# Antibody Fv variants against a Pyramidobacter winged helix-turn-helix regulator

The target was a winged helix-turn-helix transcriptional regulator from Pyramidobacter.

Target sequence: MDQRDLQGCVAVFKAVAHPARLLILEALAQGELCACKIAELFPELDRTTVSKHLALMVEKNVLRVEKRGVNSYYSLGLTCLPGALECVRRALNGTPRGSADAPEQKCRCGCGGHKEDKK

Starting Fv, numbered sequentially along each chain: VH: QVQLVQSGAEVKKPGASVKVSCKASGYTFTEYAMHWVRQAPGQGLEWMGYIGPDRGDTKYAQNFQDRVTMTRDTSISTAYMELSRLRSDDTAVYYCARGDPVTAGTGLAYWGQGTTVTVSS VL: DIVMSQSPSSLSASVGDRVTITCKSSQSLLEALLKRIYLAWYQQKPGKSPKLLIYWASSRASGVPDRFSGSGSGTDFTLTISSLQPEDFATYYCQQGLKLVTFGQGTKLEIK

A model of the two together, with the target as the first chain:
Amino acid sequence: MDQRDLQGCVAVFKAVAHPARLLILEALAQGELCACKIAELFPELDRTTVSKHLALMVEKNVLRVEKRGVNSYYSLGLTCLPGALECVRRALNGTPRGSADAPEQKCRCGCGGHKEDKK
Amino acid sequence: QVQLVQSGAEVKKPGASVKVSCKASGYTFTEYAMHWVRQAPGQGLEWMGYIGPDRGDTKYAQNFQDRVTMTRDTSISTAYMELSRLRSDDTAVYYCARGDPVTAGTGLAYWGQGTTVTVSS
Amino acid sequence: DIVMSQSPSSLSASVGDRVTITCKSSQSLLEALLKRIYLAWYQQKPGKSPKLLIYWASSRASGVPDRFSGSGSGTDFTLTISSLQPEDFATYYCQQGLKLVTFGQGTKLEIK
Repeated sequence: MDQRDLQGCVAVFKAVAHPARLLILEALAQGELCACKIAELFPELDRTTVSKHLALMVEKNVLRVEKRGVNSYYSLGLTCLPGALECVRRALNGTPRGSADAPEQKCRCGCGGHKEDKK
Repeated sequence: QVQLVQSGAEVKKPGASVKVSCKASGYTFTEYAMHWVRQAPGQGLEWMGYIGPDRGDTKYAQNFQDRVTMTRDTSISTAYMELSRLRSDDTAVYYCARGDPVTAGTGLAYWGQGTTVTVSS
Repeated sequence: DIVMSQSPSSLSASVGDRVTITCKSSQSLLEALLKRIYLAWYQQKPGKSPKLLIYWASSRASGVPDRFSGSGSGTDFTLTISSLQPEDFATYYCQQGLKLVTFGQGTKLEIK
């Protein structure tokens, strides 16, 4: 992986490295949402805080934004990310993958094919 | 690592005001709302309101709307709750509490130790 | 405002018993986009701050023993302690977080 690829990957992972941004990512896996609908996921957060998260994710090409009149609609720019998040989430939830009979996690990143489930 | 440390016990007369402080540490203070919850002796938990992140907008429970003021000083990571026109039934333990992004939308994971306010004539 | 009602107000039980506490909300607590139920359960011992046990109706908070479980949907919720321990005698509260915050009135669990 060359230096440009490393920098790009780091920028993407930094852009999703926050609980609110991971939830935004999950919500957008089902399709686009307007800013107001996204803000409803976070009743304790100010609208400006949600807007800052969305702006960061757009700046790093994780999300796309399209203005439609007075509303902004957000969608996934990197459509692979919900699958990667699911892969990590399943691995972290302690599935019995070390068992020979354990069903393979349905991870699109291929984590179900690992030779060793250590750490 | 998140800690909420509240000011000490208060004794007040009816008609006075009380201002309880909550000093936060272990996180970026301006990124989270601070909630206030009280509990009268032998009674349940009663949510009073919160002061929000960033700009510090407030939302109050209806029955406190005209008597409570929630403020903060971001330079010292401290939230305040002031209750005016105190009555004897305002005698309670007052808690500050913060949600957790992992439990967002459902719960208050971090609580101060509580501040006893006694209102007696 | 969303009203939260708990039952029973109190109960007595012995160590080892299975205990069930219920909570009802005046409106659905289901958030439609993420399919999260904005319902939490707390444990409070005398003189102590409340401790978060369950969030999203059924998810255990960090460090909470697996004998505590939450279930329910929409407006009807249950906290279950599968085998009561001496440290579980406390007061339990449900709480909605969908529209601001509302607590149930509490359920006191006493040793028989």

All structures and outcomes here were computed predictions of the interface, and none was tested by experiment.

Design 1. Heavy E31S replaced an acidic side chain in CDR-H1 with a small polar one. The starting Fv could not be placed reliably on the target, so the partners of heavy Glu31, like those of every starting residue, were unknown. The predicted effect was negative. The mutant's placement was also uncertain, leaving no structural explanation.

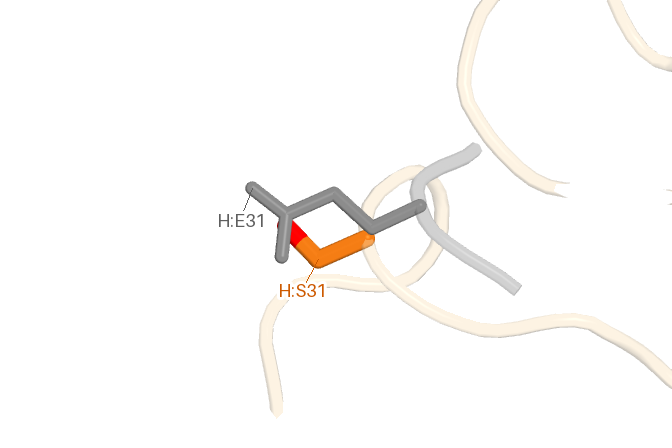
Heavy E31S, with the old side chain gray and the new one orange; target residues are blue in close-ups, but none was near enough to draw here. Here and below, any dashes link polar atoms that lie close in one sampled model; the description keeps to bonds found in a majority of the models.

Design 2. Heavy R55D reversed a charge in CDR-H2. By the score, this design was inferior to the start, which remained the best design so far. No dependable contacts emerged for the aspartate.

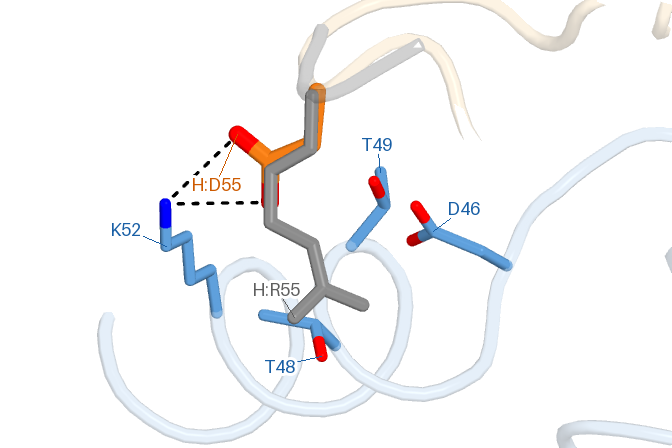
Heavy R55D near target Asp46, Thr48, Thr49 and Lys52, with the old binder overlaid on the new pose.

Design 3. Heavy R55L made the same position hydrophobic, and the predicted effect was negative. Since both replacements removed a positive charge, the arginine may have been useful, but no reliable binding mode supported that inference.

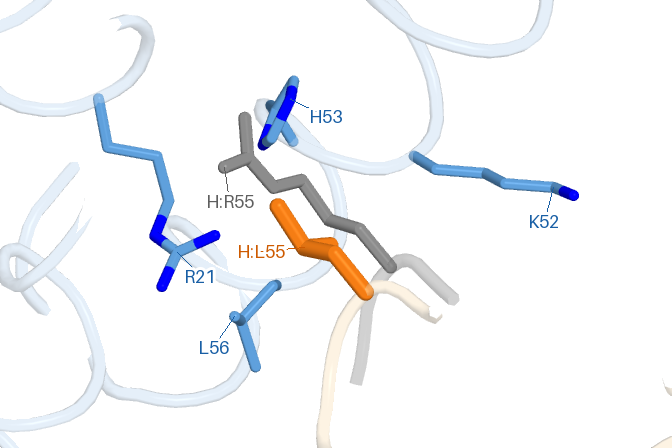
Heavy R55L near target Arg21, Lys52, His53 and Leu56, with the old binder overlaid on the new pose.

Design 4. In CDR-L1, light R36P exchanged arginine for proline. The score placed this design below the start. Proline removes the charge and constrains the backbone, and either could have mattered in a complex that remained poorly defined.

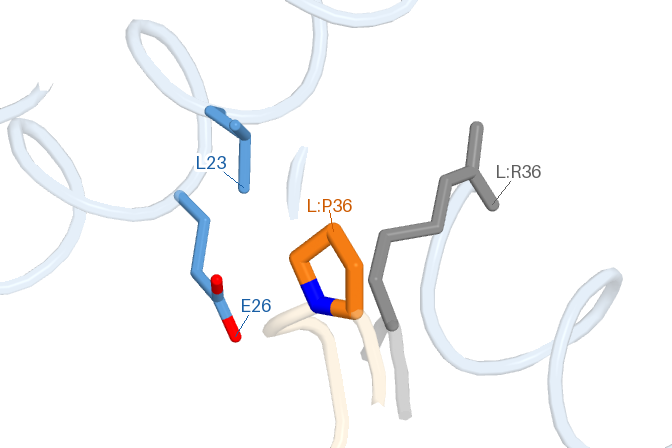
Light R36P near target Leu23 and Glu26, with the old binder overlaid on the new pose.

Design 5. Heavy D57N neutralized an acid in CDR-H2, while light L34Y put an aromatic ring into CDR-L1. Together they had a negative predicted effect. Their contacts were uncertain, and neither mutation could be blamed individually.

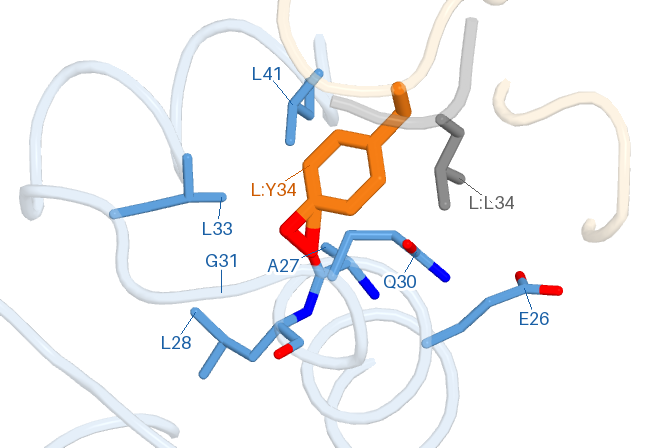
Light L34Y near target Glu26, Ala27, Leu33 and Leu41, with the old binder overlaid on the new pose.

Design 6. Light Y38F removed the hydroxyl from a CDR-L1 tyrosine. The result was inferior to the start by the score. A lost hydrogen bond was a possible cause, though neither structure was certain enough to show one.

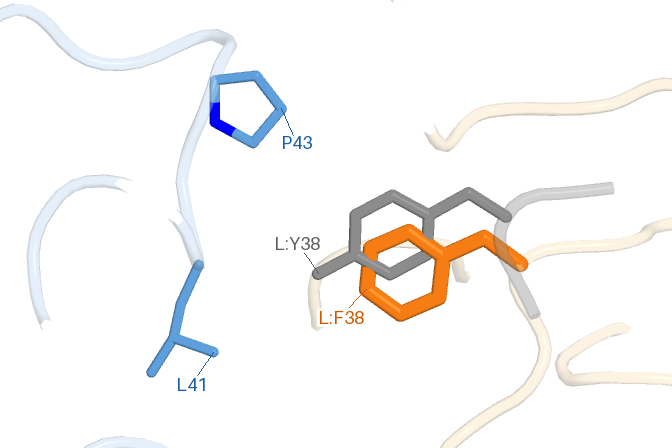
Light Y38F beside target Leu41 and Pro43.

Design 7. Heavy E31D shortened the CDR-H1 side chain while keeping its charge. Its predicted effect was negative, again without a trustworthy placement. Taken with the serine variant, this suggested that length might matter here and that charge alone was insufficient.

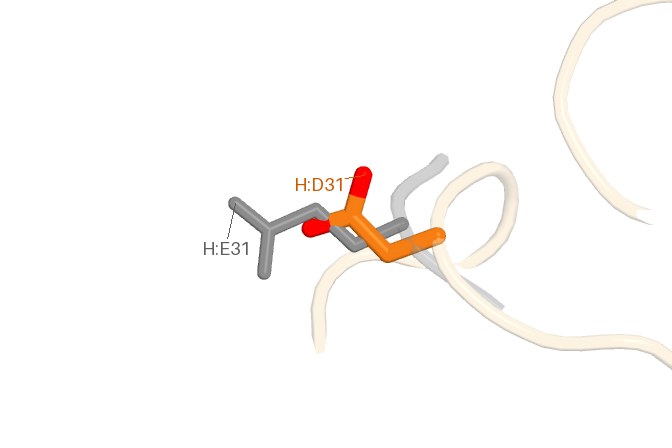
Heavy E31D, with no target residue near enough to draw.

Design 8. Heavy E31L and heavy G105L introduced leucines into CDR-H1 and CDR-H3. The pair proved inferior to the start by the score. The unsettled structure gave no way to divide the cost between them.

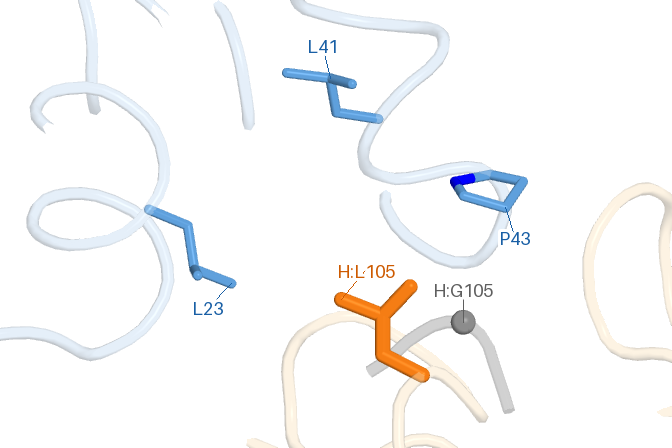
Heavy G105L beside target Leu23, Leu41 and Pro43.

Design 9. Heavy G105E, made alone, gave that CDR-H3 glycine an acidic side chain. The predicted effect was negative. The loop may have needed glycine's small size or flexibility, but there were no firm contacts to confirm this.

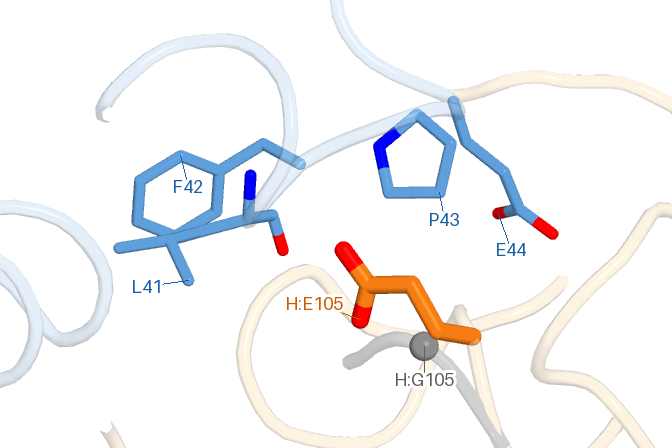
Heavy G105E beside target Leu41, Phe42, Pro43 and Glu44.

Design 10. Light L33I swapped a CDR-L1 leucine, whose partners were unknown, for its beta-branched isomer. This design was superior by the score and became the best design so far. The Fv now had a well-defined placement, with light Ile33 against target Ala27, Leu33, Lys37 and Leu41. Isoleucine's shape probably suited this largely nonpolar patch, to which lysine can contribute its hydrocarbon stem.

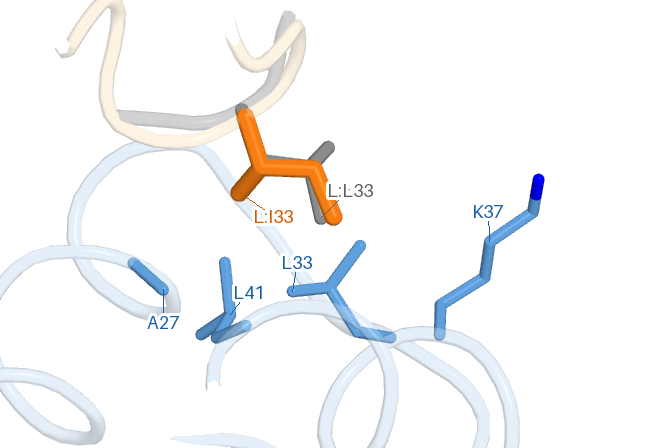
Light L33I among target Ala27, Leu33, Lys37 and Leu41.

Design 11. Light L34F was added to design 10, in which light Leu34 rested against target Leu23, Glu26, Ala27 and Leu41. The predicted effect was strongly negative, and the mutation was dropped. The complex lost its defined arrangement, perhaps because a rigid ring could not fit where leucine had. Tyrosine at this position in design 5 was consistent with that reading, although it had come with another mutation.

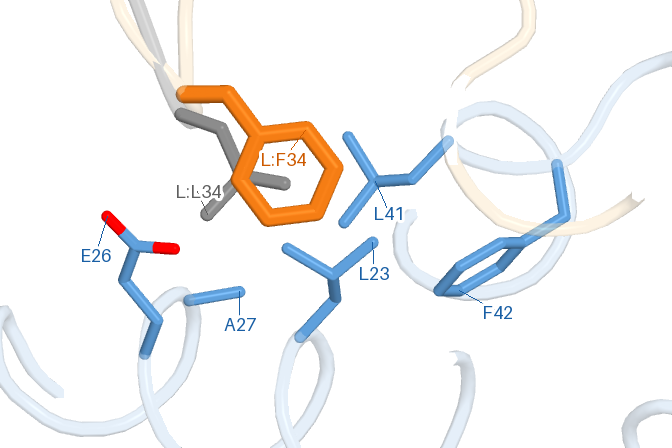
Light L34F among target Leu23, Glu26, Ala27, Leu41 and Phe42.

Design 12. Heavy G52Y, also made on design 10, replaced a CDR-H2 glycine that only grazed target Glu44. Far superior by the score, it was carried forward. Heavy Tyr52 lay against target Leu45, Asp46 and Arg47, and hydrogen-bonded to Arg47 and the Pro43 backbone. The Fv also shifted: heavy Glu31 and Ala33 gained backbone-to-backbone hydrogen bonds with target Asp46 and Glu44, respectively, and heavy Tyr32 met target Leu45. In exchange, heavy Tyr50 lost its bond to the target Pro43 backbone, and heavy Asp54 lost its bond and packing with target Thr49. The new ring likely filled empty space and helped align CDR-H1 with the target loop.

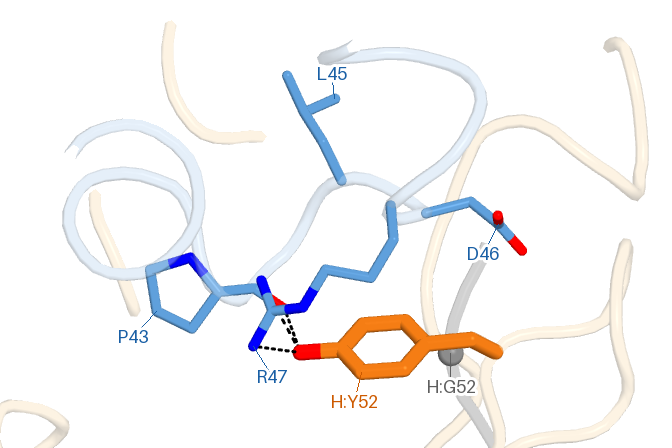
Heavy G52Y near target Pro43, Leu45, Asp46 and Arg47, with the old binder overlaid on the new pose.

Design 13. Light I33L restored leucine where isoleucine had touched target Ala27, Leu33, Lys37 and Leu41. Relative to design 12, the predicted effect was negative, so isoleucine stayed. Leucine kept the other partners but no longer reached target Ala27, and neighboring light Leu34 lost touch with target Glu26. As in design 10, the position of the side-chain branch seemed to determine the fit.

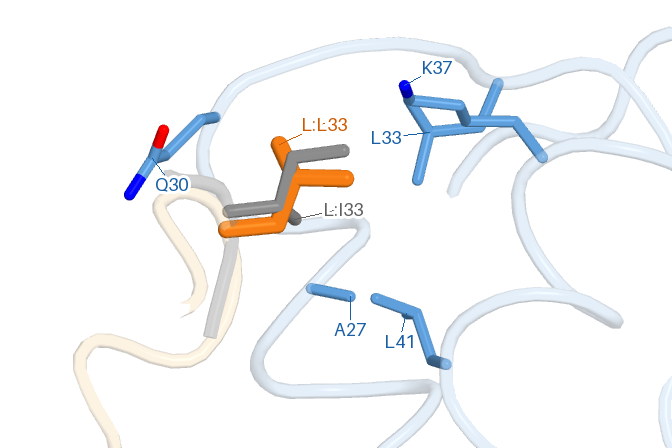
Light I33L among target Ala27, Gln30, Leu33, Lys37 and Leu41.

Design 14. Heavy Y32N and heavy D54S were made together on design 12. In CDR-H1, Tyr32 had leaned on target Leu45. In CDR-H2, Asp54 had touched and hydrogen-bonded to target Thr48, and its backbone had bonded to target Asp46, with the two negative charges close together. The predicted effect was positive, and both mutations were kept. Heavy Asn32 hydrogen-bonded to the target Glu44 backbone, while heavy Ser54 preserved the aspartate's contacts without its charge. Packing was lost between heavy Pro101 and target Leu45, heavy Thr106 and target Pro43, and light Leu34 and target Glu26. The new bond, reduced repulsion or both may have outweighed those losses, but neither mutation was tested alone.

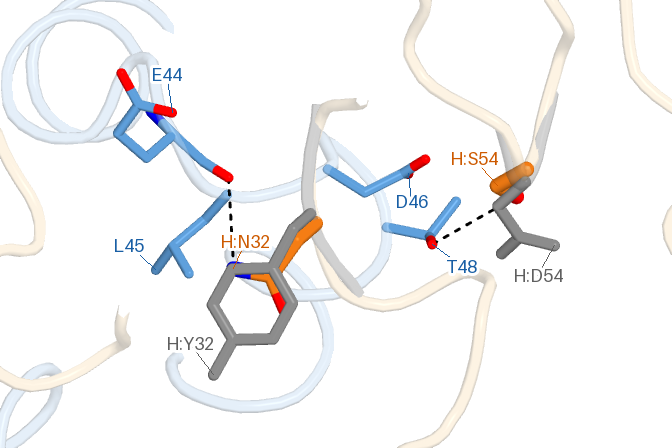
Heavy Y32N and D54S beside target Glu44, Leu45, Asp46 and Thr48.

Design 14 was the best overall and far superior to the start by the score. It carried light L33I and heavy Y32N, G52Y and D54S, and its interface was predicted with confidence.

Final sequence: VH: QVQLVQSGAEVKKPGASVKVSCKASGYTFTENAMHWVRQAPGQGLEWMGYIYPSRGDTKYAQNFQDRVTMTRDTSISTAYMELSRLRSDDTAVYYCARGDPVTAGTGLAYWGQGTTVTVSS VL: DIVMSQSPSSLSASVGDRVTITCKSSQSLLEAILKRIYLAWYQQKPGKSPKLLIYWASSRASGVPDRFSGSGSGTDFTLTISSLQPEDFATYYCQQGLKLVTFGQGTKLEIK

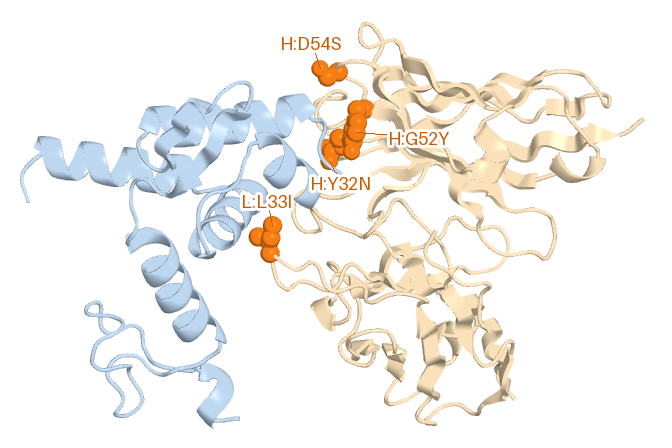
The whole final complex, with the target pale blue, the binder pale orange and side chains that differ from the start as orange spheres.

On the light chain, the predictions favored aliphatic side chains of a particular shape, Ile33 and Leu34, against the target patch around Leu23, Ala27 and Leu41. In the final model, light Trp56 covered target Leu23, light Arg36 formed a salt bridge with target Glu26, and light Tyr38 hydrogen-bonded to the target Leu41 backbone. Those polar contacts may explain the costs of light R36P and Y38F.

On the heavy chain, they favored hydrogen bonding along the target stretch from Pro43 to Thr49. This meant a tyrosine at heavy position 52 and, as a pair, the small neutral polar residues Asn32 and Ser54. The backbones of heavy Glu31 and Ala33 paired with the target loop, and heavy His35 bonded to target Glu44. The predictions disfavored leucine at light position 33, an aromatic ring at light position 34 and possibly an acid beside target Asp46. The replacements tried at heavy Glu31, Arg55 and Gly105 were also disfavored, though only in designs whose placement was uncertain.